Designing a helical minibinder against an Hpt domain

The site on this Hpt domain-containing protein from Colwelliaceae posed a problem of mixed chemistry. Its helices and a short loop placed greasy side chains right beside acidic ones, so a binder had to cover nonpolar surface while accommodating charges that prefer water. All structures and binding changes described here were predicted by a computational model, and none was observed experimentally.

The target sequence: MKNQNIDKVKLQLPGINYDIGVANVLGDDEIYQEIILMFYEDHSKDDENIQKAILRYDGDNCKRLVHTLKGVACSIGAMALFEQVKLLDIAINERREGDYQHLLEALKPEFNRVIKGIEIALINKM

The starting 70-residue minibinder: SDEIEEAFDAFEEFLEENDDDPLADEAKAIVRRLRRRYRRIDDPGEAFELIEFLFELLEFLFERVRRRRQ

Modelled complex:
């Protein structure tokens, strides 16, 4: 595969800092694009799954889902999403259950922006 | 340094035990490329700063393969 087929300018992902994300994969643009696809496949429904965990009072699953989303958001360079998810992660660790719903609602716009951007980028690349 | 190489070894061994899974093949290719790039880092300070992120990435790839096999 030719490196010149990878257009860093074309990979404009709303809410994702490419330079941060690609540094996490040691500057390998092809690995980074694979990680973005894996993130979309594994995490595109995280907002729905976290919502279900809150409604079911499934604290263990909620904690795991939020902690994982926080880490992967940081890894791909989705720093604004990372900060919003971190607020919910903190509330969970402090057992402030009254804060869960509004913190999830607060992160949803940024989550949806990131997921939609990846979806569009993947369609256009095809 | 020794810890990340042990993590690479353990993860590659796990992937070899799951070599009939397309997700394991994909992960193996990524891990081998990352390992090669990691070993070429000349600056010890740069290598040290990346270790935490490399552990997180390896864990992400590991969980991806493990969840598929449930």
């Amino acid at each position: 595969m030719k490196n010149q087929n990878i257009d860093k300018v074309k990979l404009q992902l709303p809410g994702i800092n490419y330079d941060i994300g690609v540094a996490n994969v040691l500057g390998d643009d092809e690995i980074y694009q694979e990680i973005i696809l894996m993130f979309y496949e594994d995490h595109s429904k995280d907002d729905e799954n976290i919502q279900k965990a809150i409604l079911r009072y499934d604290g263990d699953n909620c904690k795991r889902l939020v902690h994982t989303l926080k880490g992967v958001a940081c890894s791909i360079g989705a720093m604004a999403l990372f900060e919003q998810v971190k607020l919910l992660d903190i509330a969970i660790n402090e057992r402030r259950e009254g804060d869960y719903q509004h913190l999830l609602e607060a992160l949803k716009p940024e989550f949806n922006r990131v997921i939609k951007g990846i979806e569009i980028a993947l369609i256009n690349k095809m | 340094s020794d810890e990340i190489e042990e993590a690479f070894d353990a993860f590659e061994e796990f992937l070899e035990e799951n070599d009939d899974d397309p997700l394991a093949d994909e992960a193996k290719a990524i891990v081998r490329r990352l390992r090669r790039r990691y070993r070429r880092i000349d600056d010890p300070g740069e290598a040290f700063e990346l270790i935490e992120f490399l552990f997180e990435l390896l864990e992400f790839l590991f969980e991806r393969v493990r969840r598929r096999r449930q």

The starting binder presented its second and third helices to the target. Its I30, L34, L50, L54, L57, F60 and L61 spread over the target's V25, L26, I31, I35, M38 and V72. Around them, binder R33 and R37 reached the acidic region near target D28, and binder R64 paired with target E41 and D42. Mutations, all in the binder, were made on the running best and compared with it.

The first candidate was Y38H/L57Q, and its predicted binding verdict was a decline. Binder Y38 in helix 2 had only grazed target L26, while L57 in helix 3 had rested against target I35. The mutant had no reliable pose. A polar amide may have suited that greasy spot poorly, but the two mutations were not separated.

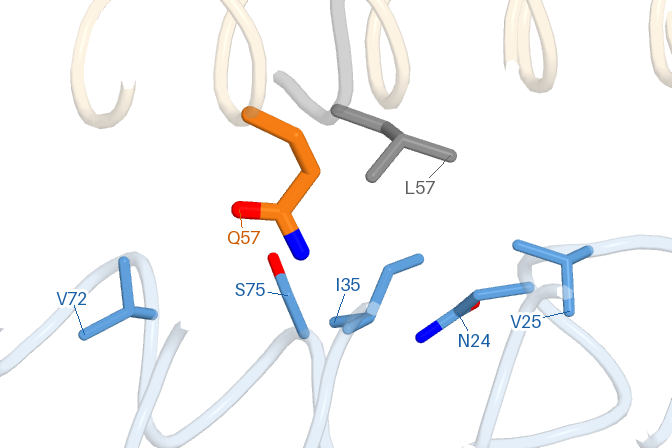
L57Q near target V25, I35 and V72, with the old side chain in gray, the new one in orange and target residues in blue. Throughout, dashed lines are the polar contacts of just the one model drawn; the discussion ignores those that don't recur across predictions.

Judged against the running best, Y38F/F53I conferred greatly improved predicted binding. Binder residue 38 shed its hydroxyl and still just brushed target L26, and the smaller isoleucine at 53 in helix 3 lay against target N24 as phenylalanine had. These unchanged contacts did not explain the gain. Both mutations were carried forward.

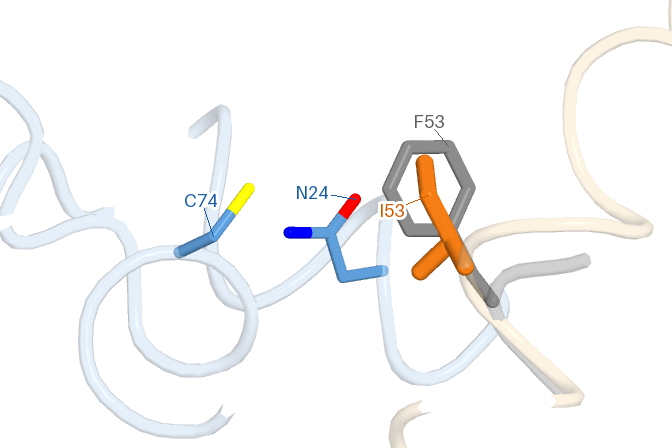
F53I beside target N24 and C74.

Binding was modelled for E13G/R35A/R64H, which hurt it badly. Binder E13 in helix 1 and R35 in helix 2 had made no lasting target contact, whereas R64 had lain on target M38 and formed salt bridges with E41 and D42. No dependable pose remained. Glycine tends to destabilize helices, so the binder's fold may have suffered, though no single cause could be assigned.

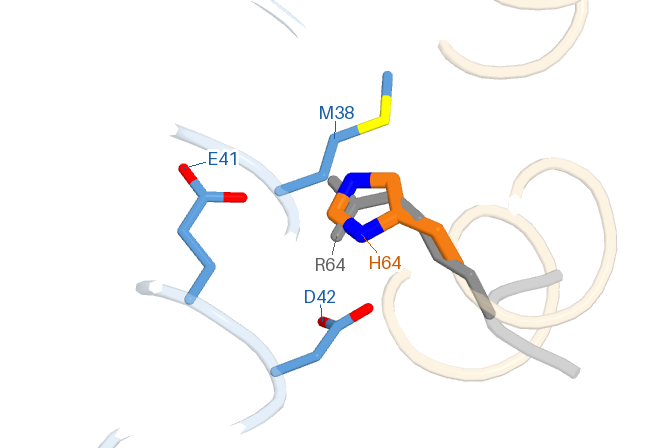
R64H near target M38, E41 and D42.

The L34I change hurt predicted binding. From helix 2, the leucine had reached target V25, L26 and I31. Isoleucine kept only I31, and binder I30 lost touch with target E34. Branching closer to the backbone probably gave the side chain the wrong shape to span this nonpolar patch.

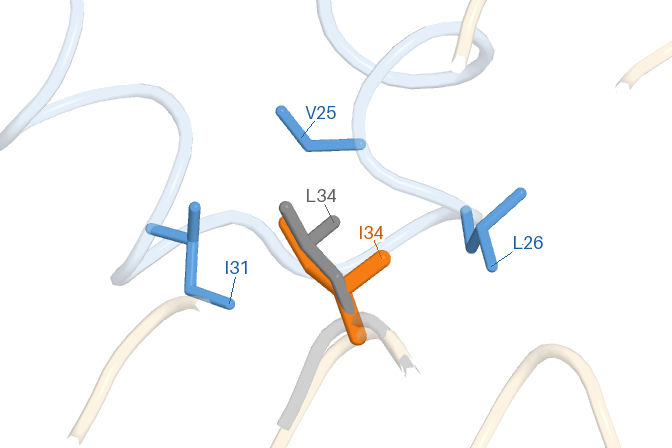
L34I among target V25, L26 and I31.

For L50R, the computed binding verdict was an improvement. The leucine in helix 3 had leaned on target L26. Arginine kept that contact and added target A23, while binder I53 gained target S75. No salt bridge appeared, so the benefit plausibly came from the longer chain covering more surface. This candidate became the running best.

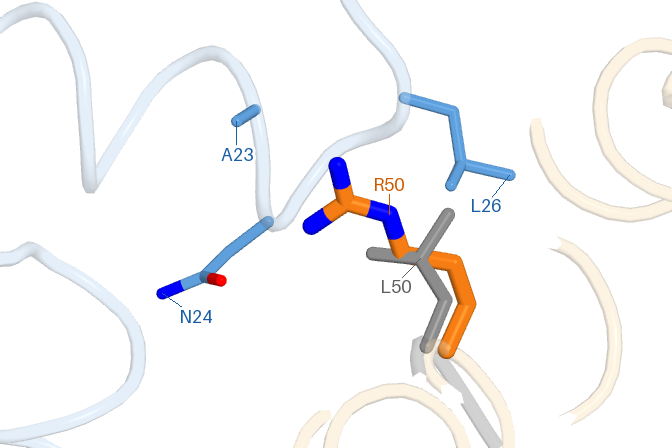
L50R beside target A23, N24 and L26.

Set against that design, E26R/E56D was predicted to bind more weakly. Binder residue 26 in helix 2 stayed on target M38 and, as arginine, gained salt bridges to target E34 and E41. The shorter aspartate at 56 in helix 3 skimmed only target S75, where glutamate had also skimmed G71, and binder I53 lost S75. The new charge pairs brought no net benefit.

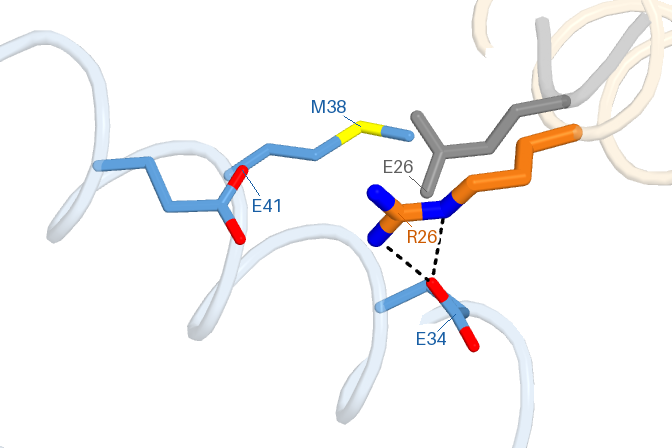
E26R near target E34, M38 and E41.

Binding was next modelled for R64H alone, which neither helped nor hurt. Histidine traded the salt bridges to target E41 and D42 for packing and a hydrogen bond with D42, and it stayed on M38. Binder F60 gained target F39 while I30 lost target M38. The mutation was not kept, but its neutrality suggested that the earlier triple mutant's collapse had involved E13G or R35A.

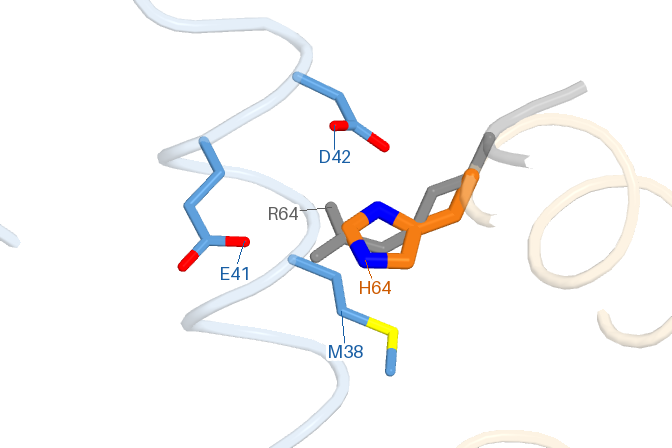
R64H alongside target M38, E41 and D42.

The R33N/L54M/R64L change sharply reduced predicted binding. Binder R33 had bridged to target D28 and E30 and lain on I31, but asparagine met only target L26. Methionine at 54 lost leucine's hold on that same L26, and leucine at 64 sat on target E34 and M38 with no way to pair with an acid. The binder shifted, pulling its E26 and I30 off target M38. Removing polar anchors at both ends of the site may have let it slide.

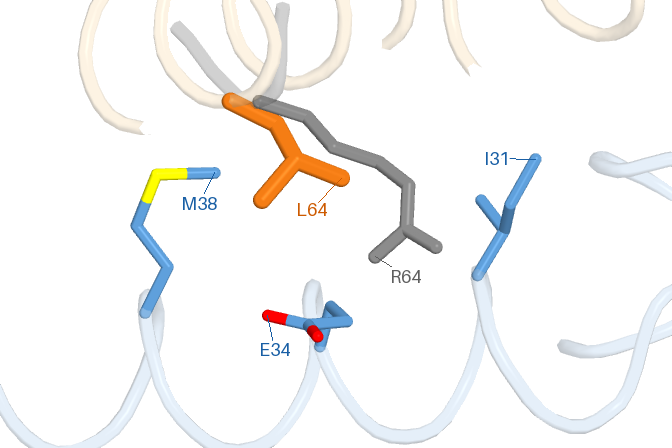
R64L near target I31, E34 and M38, with the old binder laid onto the new pose.

The predicted verdict on L34K/R50F/R64H was much weaker binding. Lysine at 34 left the target's V25, L26 and I31 and hardly reached A23 and N24. Phenylalanine at 50 lost target A23 and L26, histidine at 64 held only target M38, and the pose moved. Since R64H alone had been neutral, suspicion fell on the other two mutations, including a charge placed at a nonpolar patch.

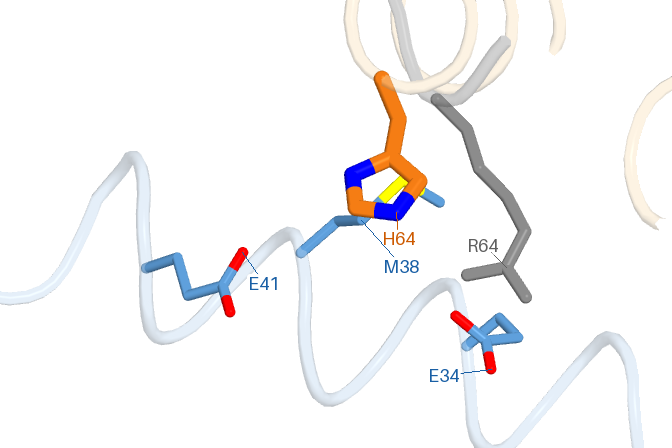
R64H near target E34, M38 and E41, with the old binder superimposed on the new pose.

Compared with the running best, R37Y/R64S conferred greatly diminished predicted binding. Binder R37 in helix 2 had gripped the target's loop, hydrogen bonding to the L26 backbone, pairing with D28 and packing on both. Tyrosine lacked its charge, and serine at 64 lacked arginine's reach toward target E41 and D42. No trustworthy pose emerged, and the blame could not be divided.

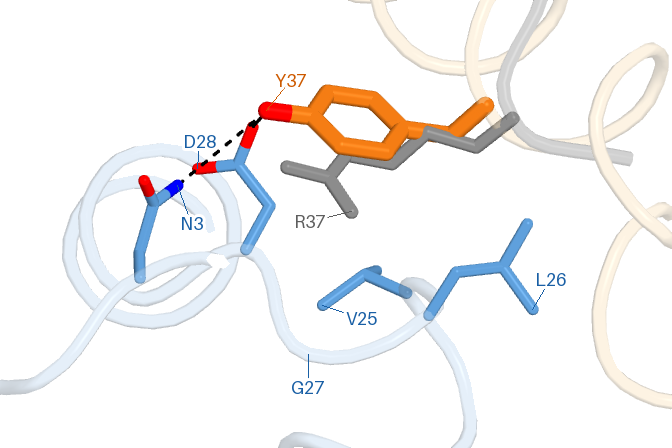
R37Y at the target loop of L26, G27 and D28.

Binding was computed for E56R/F60Y/R67D, all in helix 3, which hurt it. Binder F60 had nestled against target I35, M38 and V72. Tyrosine gained a hydrogen bond to target D42 but kept only V72 of that group. Arginine at 56 lost the light touch on target G71 and S75, and aspartate at 67 gave up a salt bridge to target D42. The hydrogen bond apparently could not repay these losses.

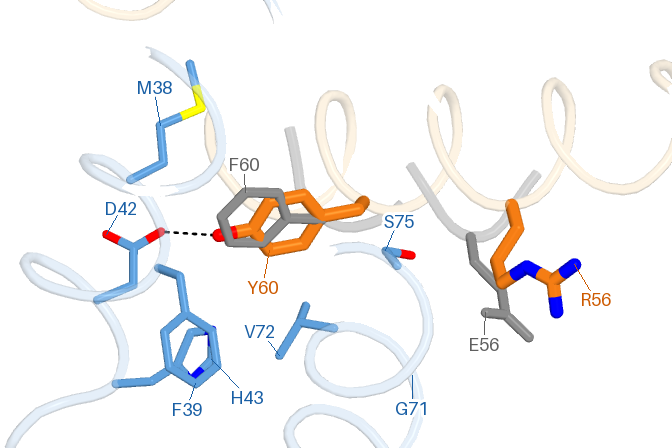
F60Y and E56R near target M38, D42, V72 and S75.

The I30H/F60I change also weakened predicted binding. Isoleucine at 30 had covered target I31, E34 and M38, while histidine kept only I31. Isoleucine at 60 retained target M38 and V72 but lost I35, which binder L57 picked up as it left target V25. Thinner coverage of the hydrophobic center was a likely cause.

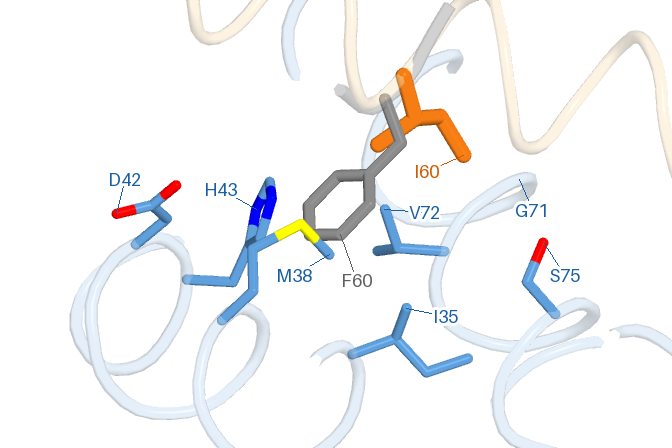
F60I among target I35, M38 and V72.

For E26R alone, the modelled binding verdict was a decline. Arginine remained on target M38 and added a salt bridge to target E34, so the contacts did not account for the result. It did suggest that E26R could have driven the loss seen when it was paired with E56D.

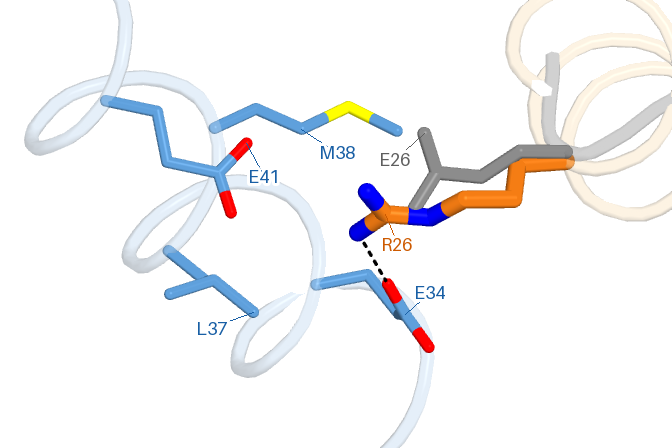
E26R beside target E34, M38 and E41.

Judged against the running best, R67N conferred essentially no change in predicted binding and was not kept. Asparagine, near the end of helix 3, lost arginine's salt bridge to target D42 and found no replacement. Such a peripheral pair, probably exposed to water, seemed to be worth little.

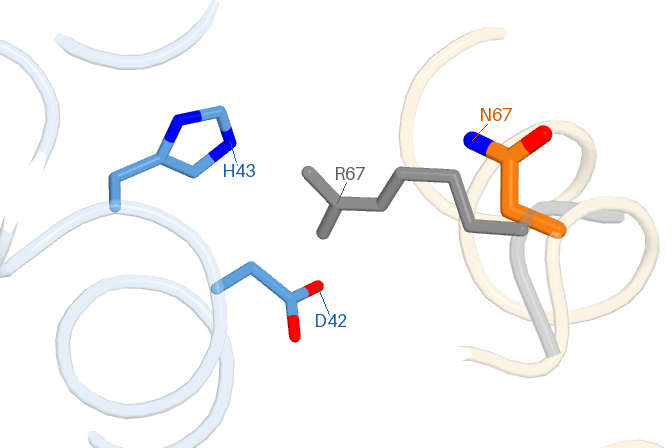
R67N near target D42 and H43.

Binding was modelled for E12I/A27L/L57I, which helped it. Binder residue 12 in helix 1 stayed clear of the target, and the larger leucine at 27 in helix 2 just reached target M38. Residue 57 kept target S75 but lost steady contact with V25. Elsewhere, binder F60 gained target F39 and R67 hydrogen bonded to the target's D42 backbone, while binder E26 and I30 left target M38 and L34 left target L26. No one mutation could be credited for this repacking, and all three were carried forward.

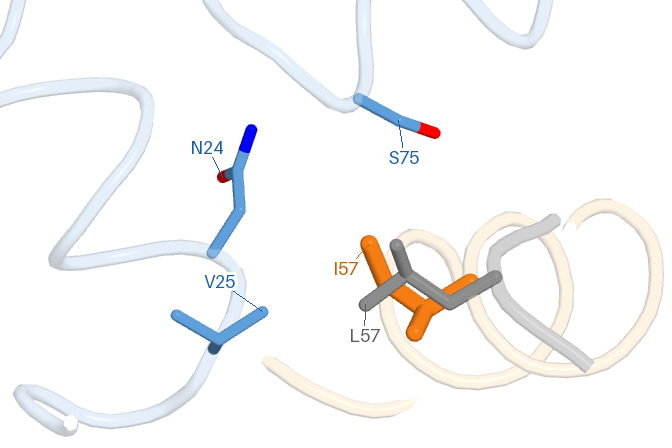
L57I beside target N24, V25 and S75.

On this new background, the R64H change helped predicted binding and was kept. As before, histidine stayed on target M38 and replaced the salt bridges with packing and a hydrogen bond at target D42, while binder I57 lost target S75. The same exchange had been neutral earlier, so its value seemed to depend on the surrounding packing, perhaps that around M38.

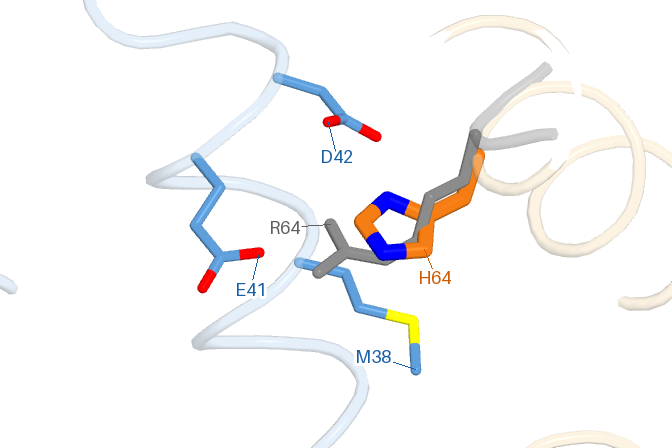
R64H next to target M38, E41 and D42.

The predicted binding verdict on I53K was no real change. Lysine lay against target N24 just as isoleucine had, presumably using its hydrocarbon stem and leaving its charge in water. The running best retained isoleucine.

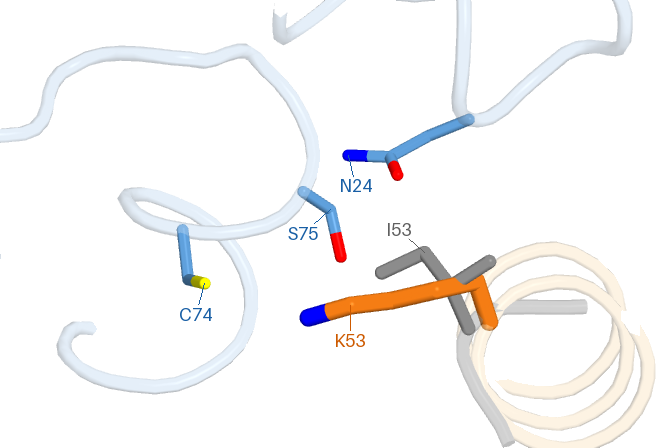
I53K near target N24, C74 and S75.

Relative to the running best, D21N/R40A/E56D left predicted binding about level and was not adopted. Binder residues 21, in a loop, and 40, in helix 2, had no stable target contact before or after. Aspartate at 56 brushed target S75 but no longer G71, a contact that was probably too slight to matter.

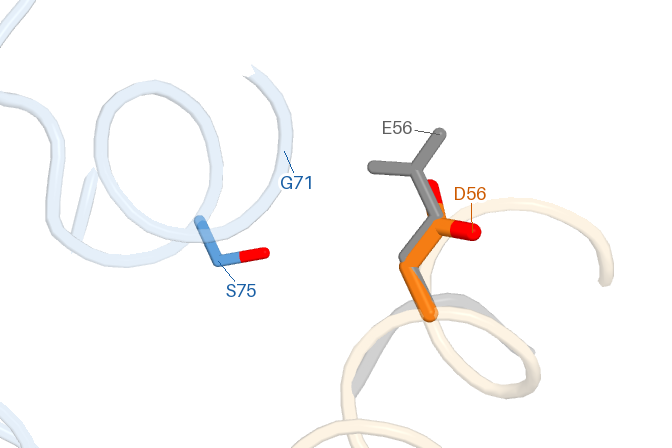
E56D near target G71 and S75.

The best design overall carried E12I/A27L/Y38F/L50R/F53I/L57I/R64H. It had a confidently modelled interface and was predicted to bind far better than the start.

Its sequence: SDEIEEAFDAFIEFLEENDDDPLADELKAIVRRLRRRFRRIDDPGEAFERIEILFEILEFLFEHVRRRRQ

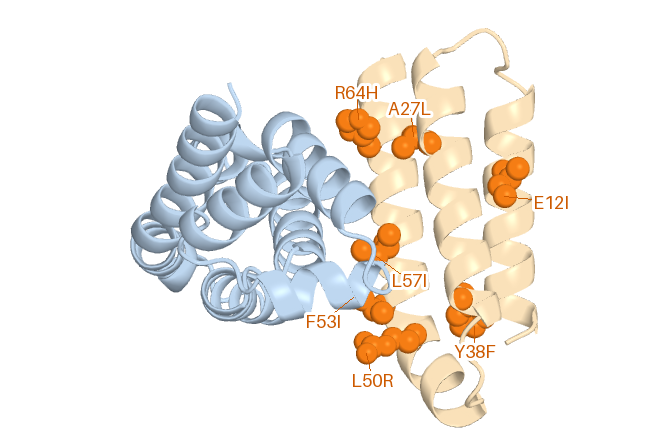
The final complex, with the target in pale blue, the binder in pale orange and side chains that differ from the start as orange spheres.

Taken together, the predictions favored a well-fitted hydrophobic center with polar anchors at its edges. Binder position 34 did best as leucine against target V25 and I31, and arginine improved on leucine at 50 beside target L26. The better designs also kept isoleucine at 30 on target I31, leucine at 54 on target L26, an aliphatic residue at 57, and phenylalanine at 60 against target I35, M38, F39 and V72, with binder L27 and L61 also on M38. Most of these were varied only in combination, if at all, so their individual weights remained uncertain.

At the edges, the predictions favored keeping arginines at binder 33 and 37 facing target D28 and its neighbors, and a residue at 64 able to bond with target D42, with histidine preferred in the final context. Positions 53, 56 and 67 tolerated some substitution. The models argued against isoleucine at 34, arginine at 26 despite its salt bridges, and combinations that put polar groups in the hydrophobic center or stripped the anchors from both ends of the site.